Side-chain replacements in a minibinder against a MerR family regulator

The target is a MerR family transcriptional regulator from Micromonosporaceae, and the sequence used here may cover just one domain of it.

Target sequence: MVVVIVRIGELAARTGASVRSLRYYEEQGLLTAERDPAGRRRYAESAVARVALIRRGFSASLSSRVIADLLPLLEAECLPRLRALLDAERERLEAQIDAMTQARVRLDEVIAIATDPTWTCDT

The site is mostly helical. One stretch of the target supplies R20, S21, R23, Y24, Y25, E27 and Q28, and further helical residues are R55, F58, S59, S64 and R65. Loops add S18, S61 and S63. The surface therefore mixes positively charged arginines, aromatic rings and small hydroxyl groups.

The binder is a minibinder of 64 residues, starting from this sequence: MPDFDRAFEFIDLRVIEADGDVSDEELEAAAAEAHARYPGVDPDDIRALARHFLDEVIEELRQQ

Backbone model:
């Protein structure tokens, strides 16, 4: 059985992640590397897809903790738990959107107060 | 480019520019600024990222 080995530089190039990000994913337990006898990182070919999933998770504003829970559920094809996790994250994002919308409304009210054309700077 | 990568670059530049000479207070300030710029990134992730990069820079200096 031949195992395809990907080095960290190739993994970075193929996924768009930096080498520093890949080390961080490993530190957080999201990504696993094997070590050769010289201590150099080596990855299975499947790591390319895994890094792509990690990056998609971050692009959707998921935390590393949520991504760590998400990846095993994807591998196990456990739809009920995967769906529950994703629905909870959607609700969190909806709450953030609402909070920012309310902040913008309140700022508009402050702006409306500051529309007096006689207010000027001393220059 | 995802907000996580942008927060990463923001913090990485701060730590590199200081050659790792960053106090805990300065690191927290950089993390708070990164969170203000990229509020979609979890603050605990930002703190962990900042600590990770500082530790990496310090380790690189030890190996010189």

Nothing here has been measured in the laboratory, and all structures and effects on binding are computational predictions. Each variant is made from the best design so far, called the parent, and is compared with it. The first parent is the starting design, which cannot be placed on the target with confidence.

1. What does H52Y, in the binder's third helix, do? Result: The modelled interaction stays about the same, and the parent is kept. Tyrosine exchanges the imidazole ring for a larger phenol, so the side chain remains aromatic and able to form hydrogen bonds. Neither design has a reliable position on the target, which leaves no contacts to compare.

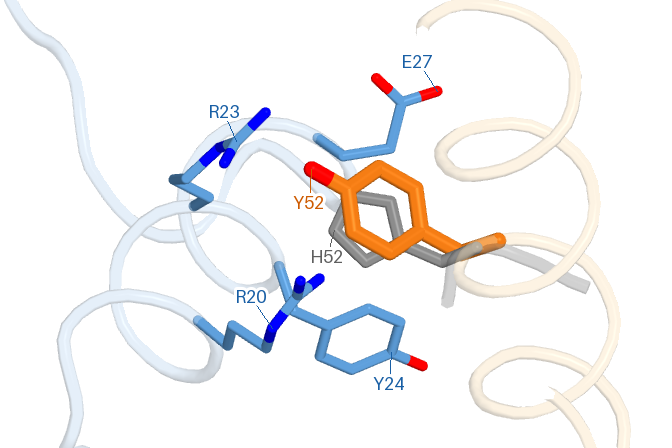
H52Y is shown near target R20, R23, Y24 and E27, with the old side chain in gray, the new one in orange and the target's residues in blue. Here and below, any dashes link polar atoms that lie close in one sampled model; the text follows the consensus of the predictions, so the two can differ.

2. How does the binder fare with V57I, further along the third helix? Result: This variant is expected to be a weaker binder, so V57 stays. Isoleucine adds one carbon to a side chain that is already branched and nonpolar. With the docking uncertain before and after, the setback cannot be traced to a contact.

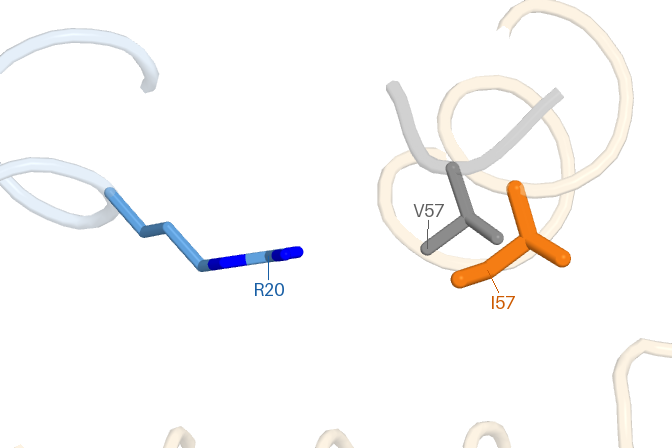
V57I is shown beside target R20.

3. What follows from F4L in the binder's first helix? Result: The replacement is expected to hurt and is dropped. Leucine is still hydrophobic but lacks the flat aromatic face of phenylalanine. Neither version settles convincingly on the target, so the structures offer no explanation.

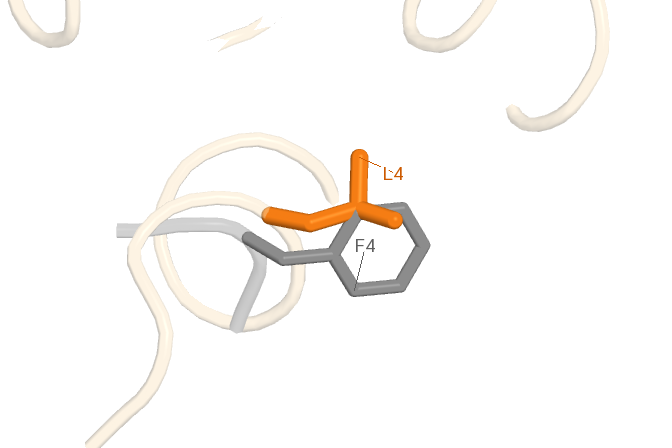
F4L is shown with the old binder laid onto the new pose and no target residue near enough to draw.

4. What about F4I at the same position? Result: The modelled interaction is essentially unchanged, and F4 remains. The binder's placement is again unresolved. Isoleucine removes the ring just as leucine does, so loss of aromaticity alone cannot account for both outcomes. The different branching of the two isomers may matter, though that is only an inference.

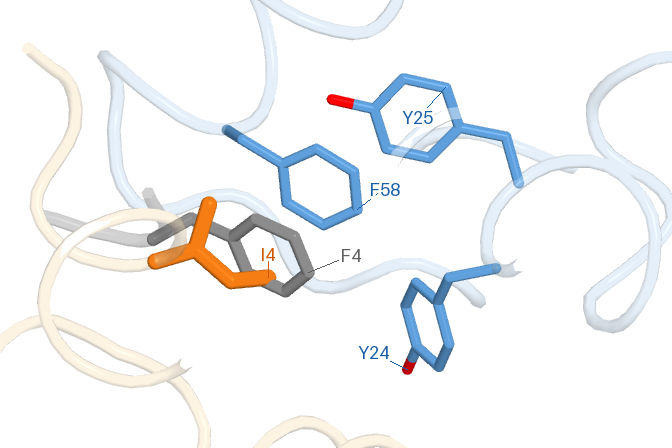
F4I is shown with target Y24, Y25 and F58.

5. What is the effect of E56W in the binder's third helix? Result: The modelled interaction gets weaker, and the parent stands. A flexible, negatively charged side chain gives way to a bulky neutral indole. Giving up an acid could be unfavorable against an arginine-rich site, but neither design provides trustworthy contacts to confirm this.

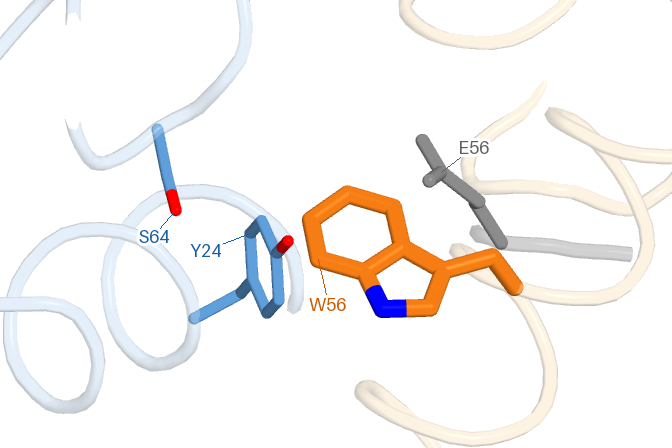
E56W is shown with target Y24 and S64, the old binder superposed on the new pose.

6. How does F8H, in the binder's first helix, compare with the parent? Result: It is expected to be a weaker binder and is set aside. Histidine keeps a flat ring but makes it smaller and more polar. Where either ring would meet the target is uncertain, so the cause remains open.

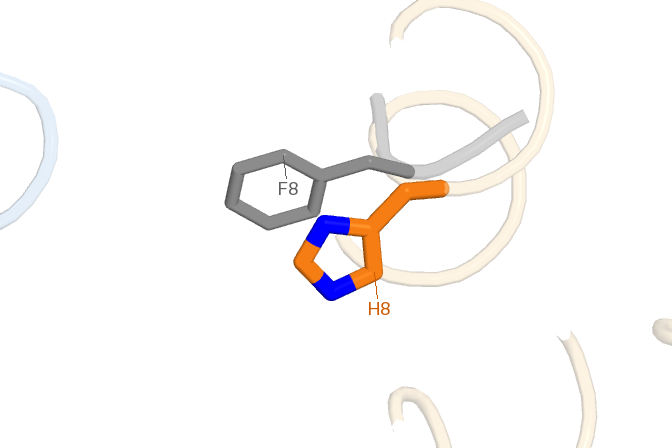
F8H is shown with the old binder overlaid on the new pose and no target residue within drawing range.

7. What happens with D12T, also in the first helix? Result: This replacement is expected to hurt, and the binder keeps D12. Threonine removes a negative charge and puts a branch next to the backbone. Either change might contribute, but there is no dependable docking for the parent or the variant to separate them.

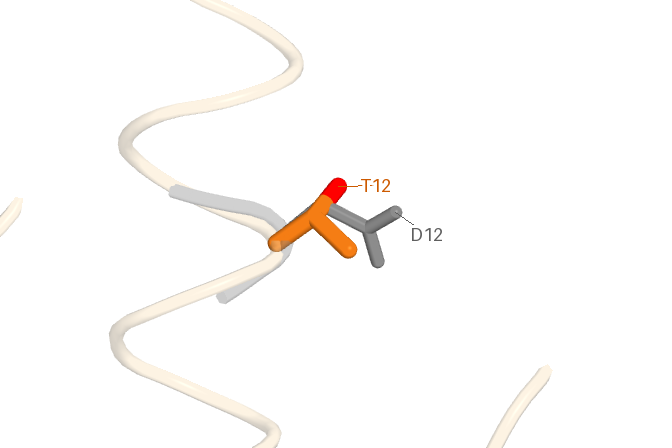
D12T is shown with the old binder laid onto the new pose, without any target residue close enough to include.

8. What does D5Y do near the start of that helix? Result: The modelled interaction weakens, so the replacement is not carried forward. A short acid becomes a large aromatic residue, and the binding geometry is doubtful in both forms. As with E56W and D12T, the lost negative charge is a plausible but unproven cause.

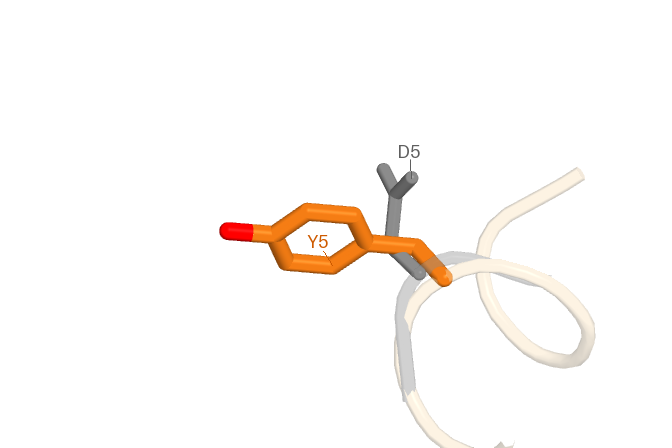
D5Y is shown with the old binder superposed on the new pose and no target residue near enough to appear.

9. How does the binder respond to P39N, in the loop before its third helix? Result: A weaker binder is expected, and P39 is retained. Proline restricts the backbone, whereas asparagine allows it more freedom, so the loop may become less well organized. No reliable contacts are available on either side to test that idea.

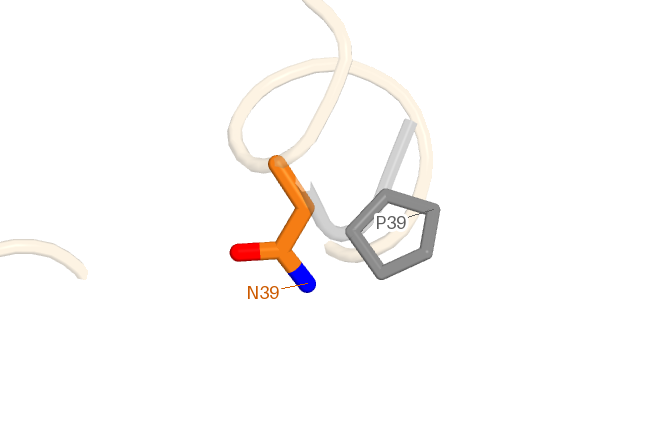
P39N is shown with the old binder overlaid on the new pose and the target's residues too distant to draw.

10. What comes of G40S, at the next position in the loop? Result: It is expected to make little difference, and the starting design remains the parent. Serine adds a small hydroxyl-bearing side chain where glycine has none. The loop appears to tolerate this, although the binder still lacks a well-defined place on the target.

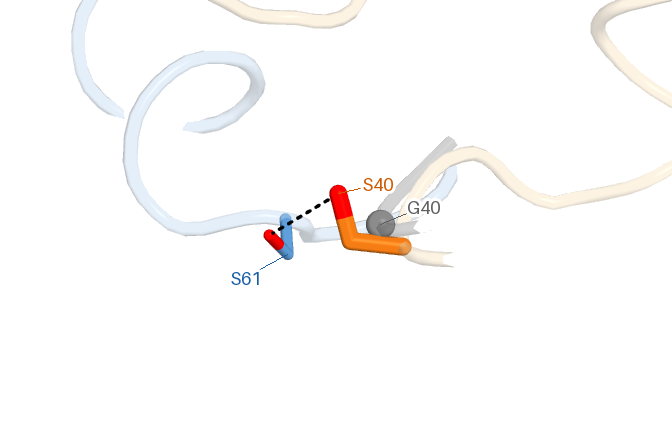
G40S is shown beside target S61.

11. What is the effect of F53I in the binder's third helix? Result: The modelled interaction gets far stronger, and this variant becomes the parent. With F53 the binder has no reliable placement, but with I53 it takes a defined position in which the isoleucine rests against target R20. Arginine has a run of methylene groups below its charged tip, and an aliphatic side chain can pack well along them. The size of the gain suggests more than this contact alone: the larger phenyl ring may obstruct a close fit, or alter how the binder's own helices pack.

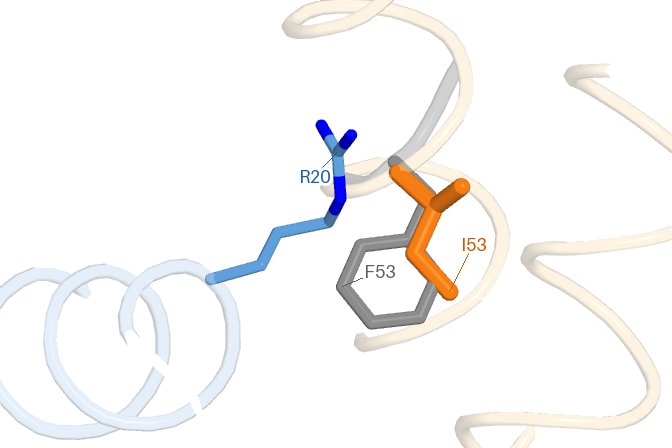
F53I is shown next to target R20.

12. What does P2S do in the loop at the binder's N terminus? Result: The modelled interface improves, and P2S joins F53I in the parent. Proline and serine both lie against target S59, so the local partner is unchanged. The difference appears elsewhere, as binder H52 gains a hydrogen bond to the backbone of target Y24. One reading is that a more flexible terminus lets the binder settle differently, though the link to that distant bond is indirect.

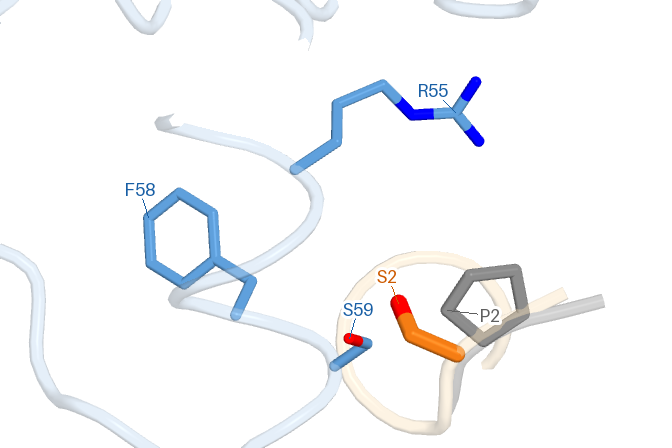
P2S is shown with target R55, F58 and S59.

13. How does the binder fare with E60W, near the end of its third helix? Result: The modelled interface deteriorates, and E60 is kept. The glutamate forms salt bridges with target R20 and R23, whereas tryptophan finds no lasting partner on the target. Other contacts go too: binder D12 stops packing against target R20, binder A48 leaves target Y24, and binder H52 loses its hydrogen bond to the backbone of target R20. The charge pairing probably helps hold the binder in position, a job that a neutral indole does not take over despite its larger surface.

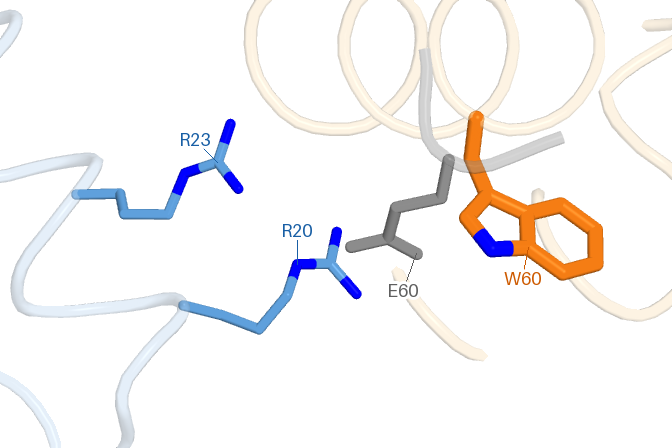
E60W is shown with target R20 and R23.

14. What follows from F8V in the binder's first helix? Result: This variant is expected to be a stronger binder and becomes the parent, now P2S/F8V/F53I. The phenylalanine touches target R20, S21 and Y24, while the smaller valine reaches only R20. Elsewhere, binder F4 gains packing against target Y25, and binder D45 gains a hydrogen bond to target Y24. In exchange, binder I53 and E56 no longer pack against target R20, and binder H52 loses its hydrogen bond to that residue's backbone. The smaller side chain may let the binder shift into a better fit around the tyrosines. Shrinking the residue is not necessarily enough, since F8H is expected to hurt. Valine's nonpolar character may matter, although the two replacements are made in different parents.

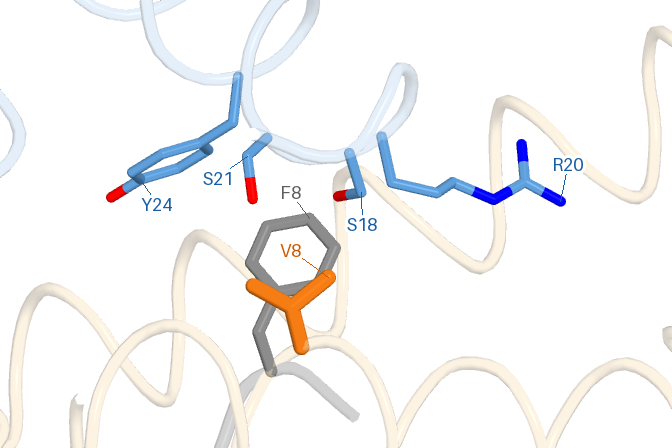
F8V is shown among target S18, R20, S21 and Y24.

15. What happens with L13A, later in the first helix? Result: The modelled interaction holds about level, and the parent keeps L13. Neither leucine nor alanine makes a persistent contact with the target. Trimming this side chain therefore removes nothing evident from the interface, which fits the neutral outcome.

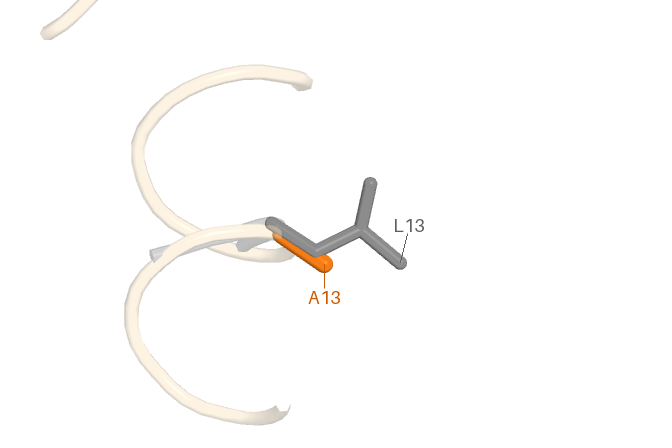
L13A is shown with no target residue close enough to be drawn.

16. How does V57S, in the binder's third helix, compare with the parent? Result: It is expected neither to help nor to hurt appreciably, and V57 stays. Valine only grazes target R20, while serine forms a hydrogen bond to it, and binder I53 regains its packing against the same arginine. These added contacts bring no clear advantage. The cost of taking water away from polar groups, or serine's modest helix preference, may offset them. The earlier V57I variant, in a different parent, gives no support for added bulk here either.

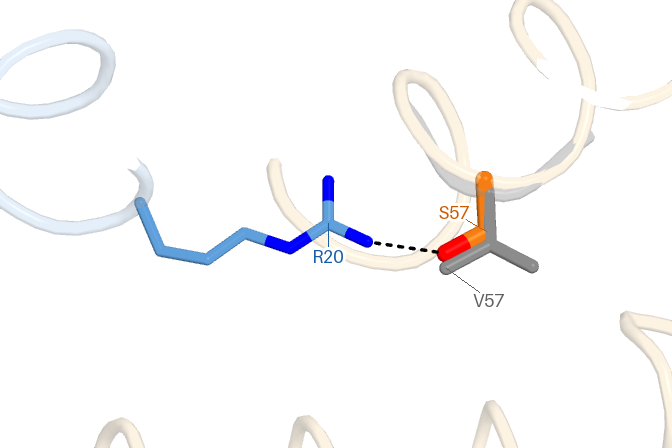
V57S is shown beside target R20.

17. What does A48L do, earlier in the same helix? Result: The modelled interface is about as good as before, and the replacement is not adopted. Alanine already sits against target Y24, and leucine packs against the same residue. Both nonpolar side chains suit an aromatic neighbor, but the longer one picks up no new partner.

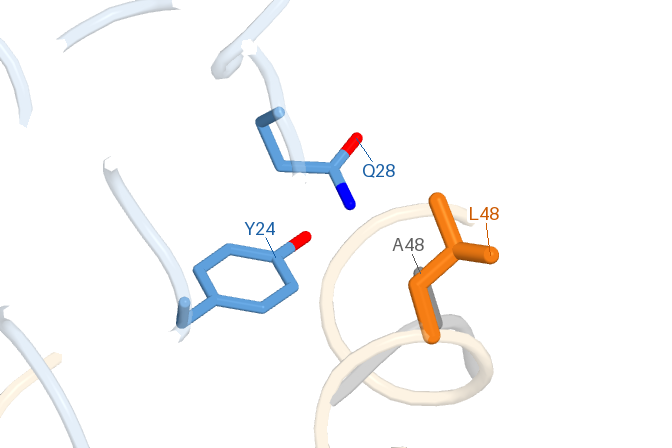
A48L is shown with target Y24 and Q28.

The best design of the series is P2S/F8V/F53I. It is expected to be a far stronger binder than the starting design, and its interface is predicted with confidence.

Final sequence: MSDFDRAVEFIDLRVIEADGDVSDEELEAAAAEAHARYPGVDPDDIRALARHILDEVIEELRQQ

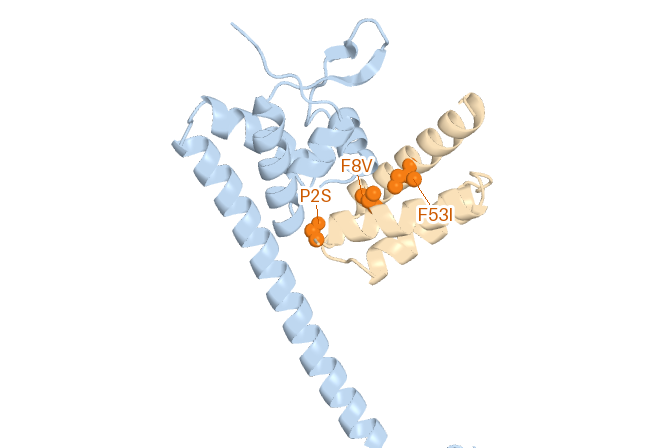
The whole final complex is shown with the target in pale blue, the binder in pale orange and the side chains changed by P2S/F8V/F53I as orange spheres.

The predictions favor a binder that meets this target's arginines with acids. Binder E56 and E60 form salt bridges with target R20 and R23, binder D12 pairs with target R20, and binder D5 pairs with target R55. The neutral replacement tried at each of these positions is expected to hurt. The structural case is clearest for E60, because the others are tested before the binder has a reliable placement.

Around the target's aromatic residues, the predictions favor rings and nonpolar side chains, edged by hydrogen bonds. Binder F4 packs against target Y24, Y25 and F58, while binder A48, L49 and H52 also gather around Y24. H52 additionally touches target R23 and E27 and bonds to the Y24 backbone. Binder D45 forms hydrogen bonds with target Y24 and S64. In the binder's loops, the G40 backbone bonds to target S61, D42 rests against target S63, and S2, preferred over proline, meets target S59.

Near target R20, the predictions favor compact, branched, nonpolar side chains over phenylalanine, with isoleucine at binder position 53 and valine at position 8. They argue against trading the interface acids for bulky aromatics and, in the starting design, against F4L, F8H, P39N and V57I. Extra bulk at binder position 48 or an added hydrogen bond at position 57 brings no clear predicted gain, which suggests that overall fit and charge pairing matter more here than simply adding contacts.